Q: How can a nanobody grip a helical surface where acidic side chains, costly to strip of water, lie among leucines and beside a loop? The target is a DinB family protein from Nitrospirota.

Target sequence: MPDRDQALAMLHTQLKELEAILKRAESDLNTVGGSERVATWKARTIPLLAAHLGQQDAQRFSDTRPGPSFTNDLLEELSDEVETYRGFLLSLAQQLKKHGDTIVGPA

Starting binder sequence: EVQLVESGGGLVQPGGSLTLSCAASGFTVSNSRMAWYRQAPGKKRELVAGIGSLGYTRYMDSVKGRFTISRDNAKNSVYLQMNSLRAEDTAVYYCARADGGRYDPGDPPHWGQGTLVTVSS

Folding the sequences together gives this model.
Amino acid sequence: MPDRDQALAMLHTQLKELEAILKRAESDLNTVGGSERVATWKARTIPLLAAHLGQQDAQRFSDTRPGPSFTNDLLEELSDEVETYRGFLLSLAQQLKKHGDTIVGPA
Amino acid sequence: EVQLVESGGGLVQPGGSLTLSCAASGFTVSNSRMAWYRQAPGKKRELVAGIGSLGYTRYMDSVKGRFTISRDNAKNSVYLQMNSLRAEDTAVYYCARADGGRYDPGDPPHWGQGTLVTVSS
Repeated sequence: MPDRDQALAMLHTQLKELEAILKRAESDLNTVGGSERVATWKARTIPLLAAHLGQQDAQRFSDTRPGPSFTNDLLEELSDEVETYRGFLLSLAQQLKKHGDTIVGPA
Repeated sequence: EVQLVESGGGLVQPGGSLTLSCAASGFTVSNSRMAWYRQAPGKKRELVAGIGSLGYTRYMDSVKGRFTISRDNAKNSVYLQMNSLRAEDTAVYYCARADGGRYDPGDPPHWGQGTLVTVSS
């Protein structure tokens, strides 16, 4: 099933890129730049999800947002956003591994 | 099928310590943001501590330096170590998966039943 393996590989790549954005923002203390890179990353990830997993999953990801902030710490706010998107993609990867031959949702 | 079971609460004197545990089933703790919340009588539920899937932690100001959130991915569990307890820490403590939110107390769709911590002199 090359489609599942390709989808898992795409998810892994996007997850590593997202993690790297947060790590860079922590290292250089540039949370504004980090937020801009996450926004760009999300915009690129939506069509990748559509192509590999279907429009329904892409739309669900597009609609996924962090909730209201409970902190004035900008790095904590950025990490909340990163964790929100990471959690979504990890859930998709887990579903792909469990359901093997057929990706539920897009039809 | 998501379940969260809190334990470890009890009666303790001021300055004492407790460890709260949260056993999770129906999902993988290591892939999730997990948090402890508390609610004292007549007060709103509030975030105490959170831990993200990448290991980043946060604490409400009044517990920083006294409480530590941690997880054990092999046991699919989350812990709250509470030291130097004060009367104002008296509350029911809840474990939750912080789905889609920034640990907003109104966000988690799956609450456990809670475990009572009473700090009394």

A: Comparing binder mutations offers clues. Every structure and outcome here is computed, and none is measured.

Q: Binder Arg33, in CDR1, rests against target Glu83 and hydrogen-bonds to Thr84. Does p.Arg33His leave binding intact?

A: No, predicted binding is badly impaired, and no reliable complex emerges. Histidine may lack the reach to replace arginine here.

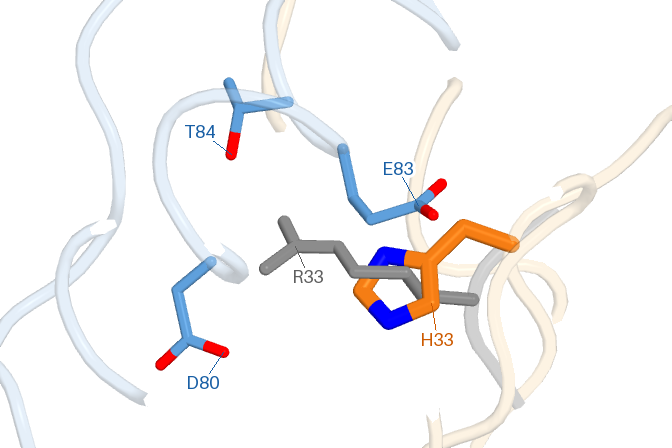
p.Arg33His, old side chain gray and new orange, with target Asp80, Glu83 and Thr84 in blue. Each close-up shows one of several predicted models, with close polar atoms joined by dashes; the text counts only contacts that most of the models share.

Q: Binder Leu54, in CDR2, touches target Glu19, Glu83 and Arg86, its backbone hydrogen-bonding to Glu83. Could p.Leu54Gln boost binding?

A: No, predicted binding falls sharply, leaving the placement uncertain. A polar amide probably suits the carbon stems of those charged residues less well.

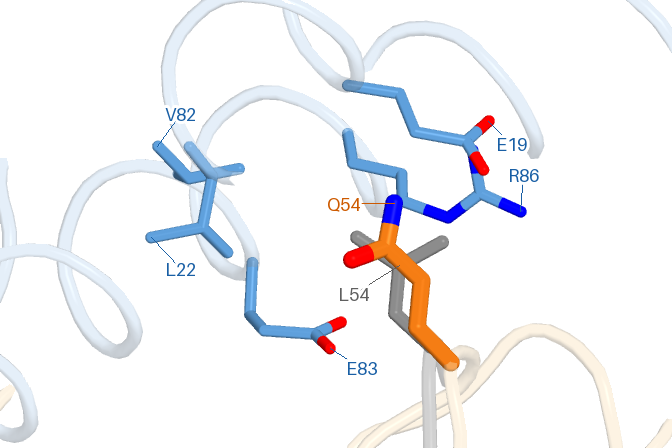
p.Leu54Gln overlaid on the earlier pose, near target Glu19, Glu83 and Arg86.

Q: Binder Arg102, in CDR3, lies along target Pro66 to Ser69 and Asp80, hydrogen-bonding to the Gly67 backbone. Is p.Arg102Tyr favourable?

A: No, it is predicted to be unfavourable, with no dependable geometry. A stiff ring may follow that loop poorly.

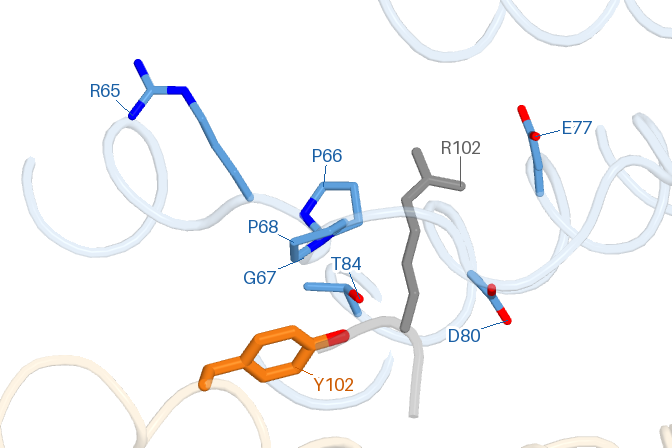
p.Arg102Tyr overlaid on the earlier pose, near target Gly67, Pro68 and Asp80.

Q: Binder Leu54 meets target Glu19, Glu83 and Arg86, while CDR3's Asp107 has no steady partner. Does p.Leu54Ile with p.Asp107Tyr improve on the running best, still the starting design?

A: No, predicted binding declines steeply, and the contacts are unresolved. Isoleucine's branching near the backbone may spoil the fit, but either mutation could be responsible.

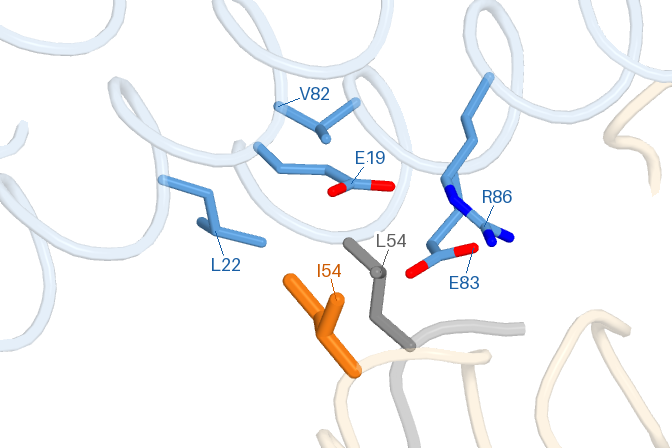
p.Leu54Ile with target Glu19, Glu83 and Arg86.

Q: Binder Gly52, in CDR2, just grazes target Glu83. Does p.Gly52Arg leave binding intact?

A: No, modelled binding suffers greatly, without a settled complex. Despite the nearby acids, there may be no room for arginine.

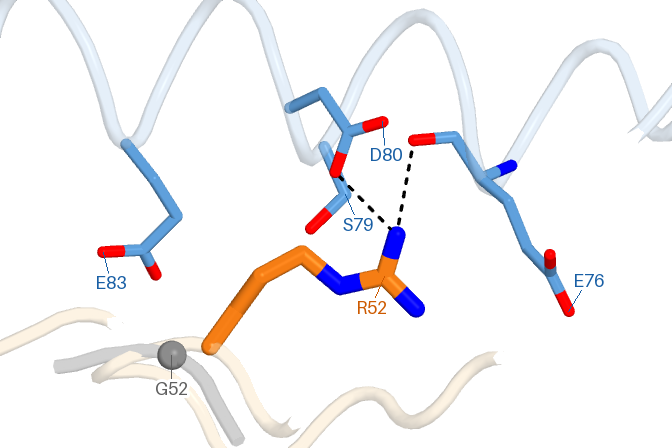
p.Gly52Arg with target Ser79, Asp80 and Glu83.

Q: Could p.Arg102Leu, replacing the arginine along the target's loop and Asp80, boost binding?

A: No, a large drop is predicted, with no trustworthy placement. Leucine, like tyrosine, lacks the positive charge that plausibly suits this acidic neighbourhood.

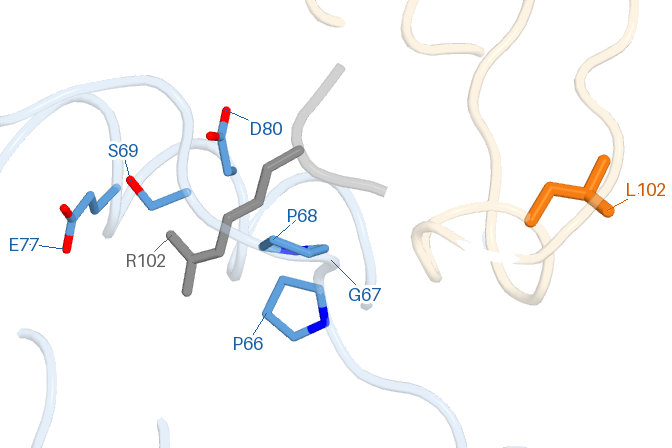
p.Arg102Leu overlaid on the earlier pose, near target Gly67, Glu77 and Asp80.

Q: Binder Tyr56, in CDR2, contacts target Leu22 and Glu26, hydrogen-bonding to the latter. Is p.Tyr56Val favourable?

A: Yes, it is predicted to be favourable, and this design becomes the running best. Val56 nestles against target Leu22, Leu75 and Ser79, and binder Leu54 now reaches Leu22 too. Compact nonpolar packing apparently outweighs the lost hydrogen bond.

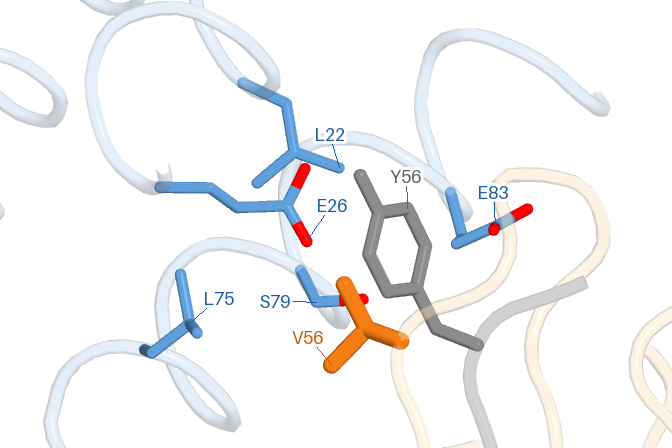
p.Tyr56Val with target Leu22, Glu26, Leu75 and Ser79.

Q: Does p.Gly52Leu, at the glycine skirting target Glu83, improve on that running best?

A: No, predicted binding is far weaker and the arrangement unclear. With charged and nonpolar replacements both faring badly, the position probably needs glycine's small size or backbone freedom.

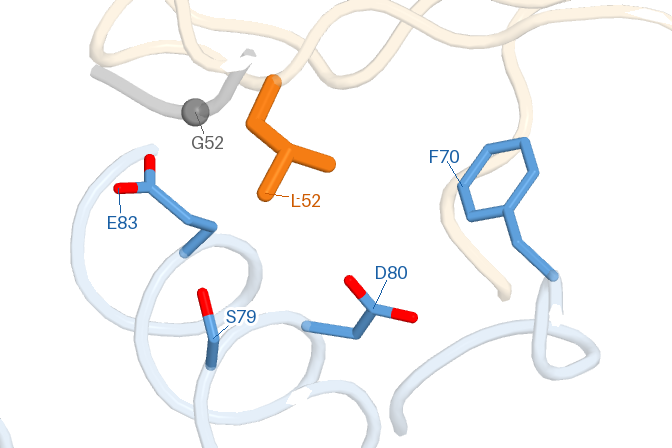
p.Gly52Leu with target Phe70, Asp80 and Glu83.

Q: Binder Ala98, in CDR3, makes no lasting target contact. Does p.Ala98Ile leave binding intact?

A: Yes, and predicted binding improves, so it joins Val56 in the running best. Ile98 has no steady partner either, but binder Arg102 gains contact with target Phe70. The larger side chain may help shape CDR3.

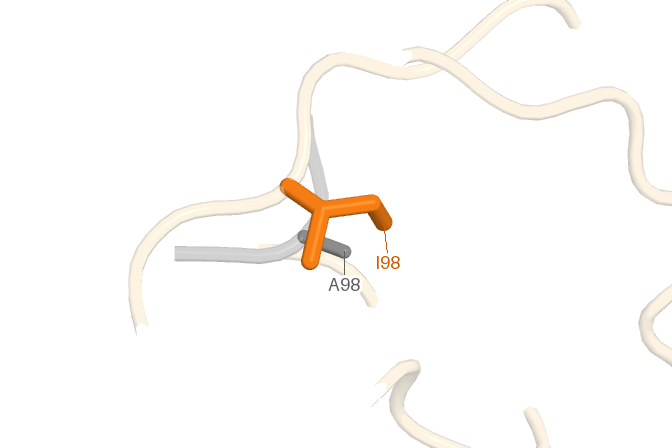
p.Ala98Ile, with no target residue close enough to draw.

Q: Binder Leu54 now lies against target Glu19, Leu22 and Arg86, while CDR3's Tyr103 brushes target Phe70 and Asp80. Could p.Leu54Tyr with p.Tyr103Ile boost binding?

A: No, computed binding is greatly reduced. Tyr54 keeps those contacts, adds target Val82 and hydrogen-bonds to the Leu15 backbone, and Ile103 touches as lightly as before. However, binder Arg102 loses salt bridges to target Glu77 and Asp80. That may be the cost, though neither mutation can be singled out.

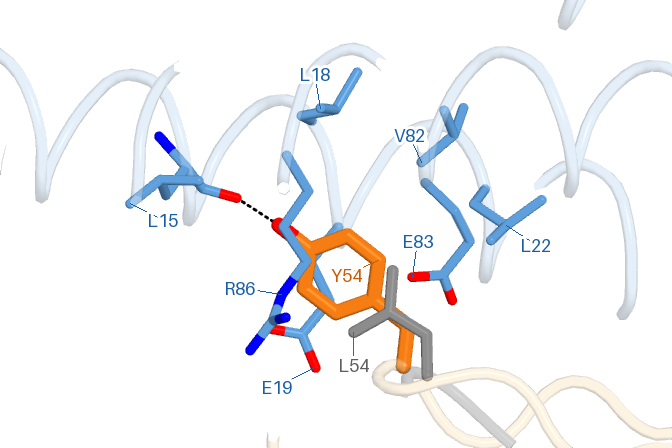
p.Leu54Tyr with target Leu15, Glu19, Leu22, Val82 and Arg86.

Q: Binder Arg58, in CDR2, leans on target Glu76, hydrogen-bonds to its backbone and forms a salt bridge with Asp80. Is p.Arg58Tyr favourable?

A: No, the prediction is strongly unfavourable, with no convincing complex. Neutral tyrosine cannot form that salt bridge, which likely matters.

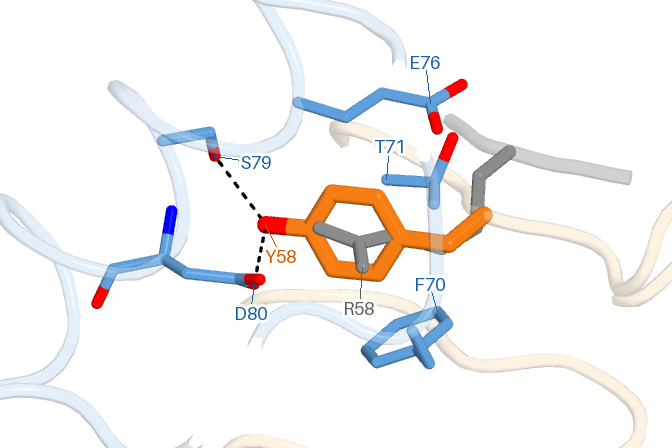
p.Arg58Tyr with target Glu76, Ser79 and Asp80.

Q: Binder Arg33 and Arg58 both now pair with target Asp80, and touch Glu83 and Glu76 respectively. Does p.Arg33Leu with p.Arg58Trp improve on the running best?

A: No, modelled binding declines severely, and new contacts cannot be assigned. Losing Arg58 could suffice, given the tyrosine result, but the two effects are not separated.

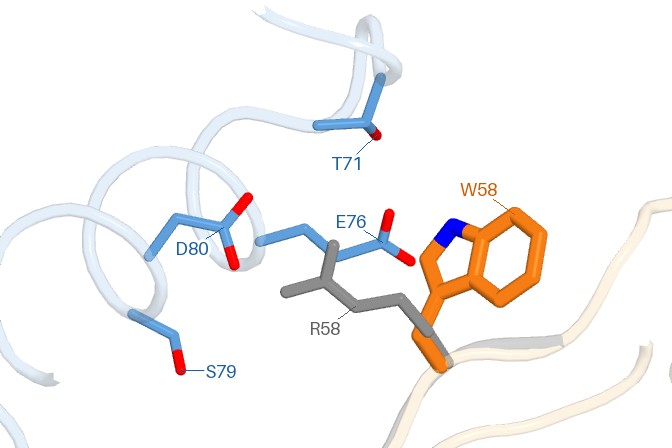
p.Arg58Trp overlaid on the earlier pose, near target Glu76 and Asp80.

Q: Does p.Leu54Asn, replacing the leucine among target Glu19, Leu22 and Arg86, leave binding intact?

A: No, predicted binding is heavily impaired, and the binder finds no clear position. As with glutamine, an amide seems a poor substitute for leucine's nonpolar surface.

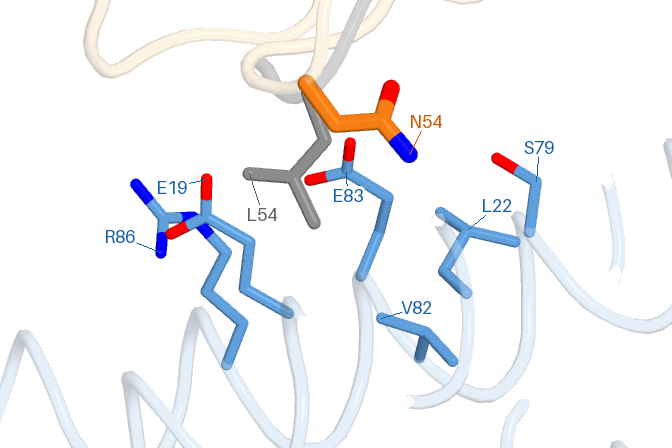
p.Leu54Asn overlaid on the earlier pose, near target Glu19, Leu22 and Arg86.

Q: Binder Thr57, in CDR2, scarcely reaches target Glu76. Could p.Thr57Ile boost binding?

A: No, binding is expected to stay about level, and the running best keeps threonine. Isoleucine makes the same glancing contact, so this side chain probably contributes little.

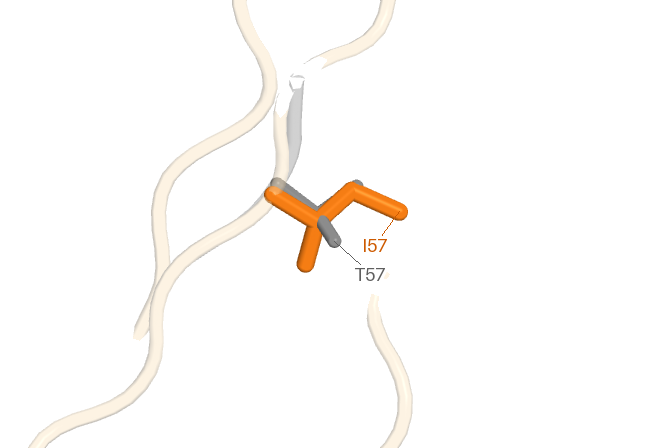
p.Thr57Ile, with no target residue near enough to show.

Q: Binder Val56 sits against target Leu22, Leu75 and Ser79. Is p.Val56Trp favourable?

A: No, it is predicted to be highly unfavourable. Trp56 touches target Leu22, Leu75 and Glu26, hydrogen-bonding to Glu26, and the binder's Gly101 backbone bonds to target Thr84. But binder Leu54, Arg102 and Pro105 lose their respective contacts with target Leu22, Glu77 and Phe70. A bulky ring seems to displace the binder, echoing tyrosine here.

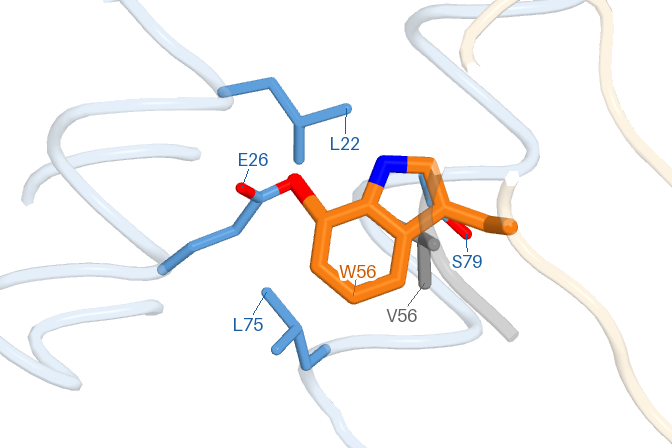
p.Val56Trp with target Leu22, Glu26, Leu75 and Ser79.

Q: Binder Arg33 pairs with target Asp80 and touches Glu83, while CDR3's Gly106 has no stable contact. Does p.Arg33Pro with p.Gly106Asp improve on the running best?

A: Yes, predicted binding improves, and both are kept. Pro33 gives up the salt bridge but still touches Glu83, and Asp106 has no steady partner. Binder Asn31 gains contact with target Leu90, and binder Asp104 with target Phe70. The loops may settle more favourably, though neither mutation alone can be credited.

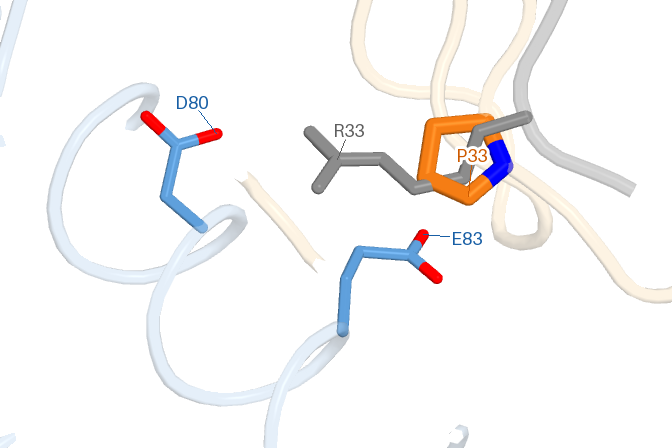
p.Arg33Pro with target Asp80 and Glu83.

Q: Which design ranks best overall?

A: The one carrying p.Arg33Pro, p.Tyr56Val, p.Ala98Ile and p.Gly106Asp. It is predicted to bind far better than the start, with a confidently modelled interface.

Its sequence: EVQLVESGGGLVQPGGSLTLSCAASGFTVSNSPMAWYRQAPGKKRELVAGIGSLGVTRYMDSVKGRFTISRDNAKNSVYLQMNSLRAEDTAVYYCARIDGGRYDPDDPPHWGQGTLVTVSS

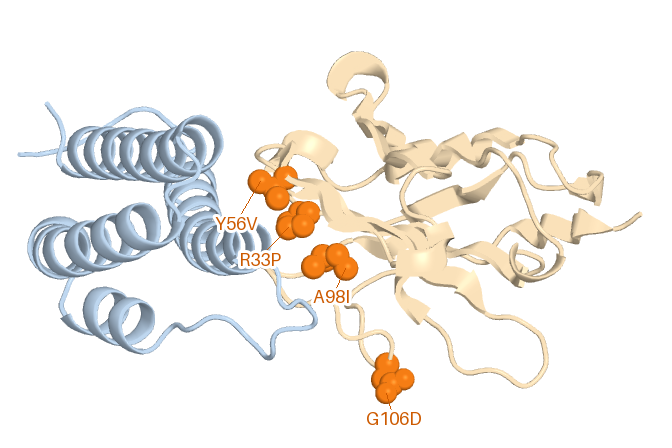
The final complex, target pale blue and binder pale orange, with side chains that differ from the start as orange spheres.

Q: What does this target want from a binder?

A: The predictions favour an interface centred on CDR2. Binder Ser53 hydrogen-bonds to target Glu83 and Arg86, leucine at 54 and compact valine at 56 cover target Leu22, and arginine at 58 engages target Glu76 and Asp80. Around that core, binder Asn31 and Pro33 touch target Leu90 and Glu83, while binder Asp104 and Pro105 meet target Phe70. Isoleucine at 98 appears to help indirectly.

Binder position 33 can do without a positive charge, at least as proline alongside Asp106, although histidine fares badly. Arginine at 102 outranks tyrosine and leucine in the starting design, but is not among the final interface contacts. The predictions argue against bulk at binder position 52, polar amides at 54, large rings at 56, and trading the charge at 58 for an aromatic ring.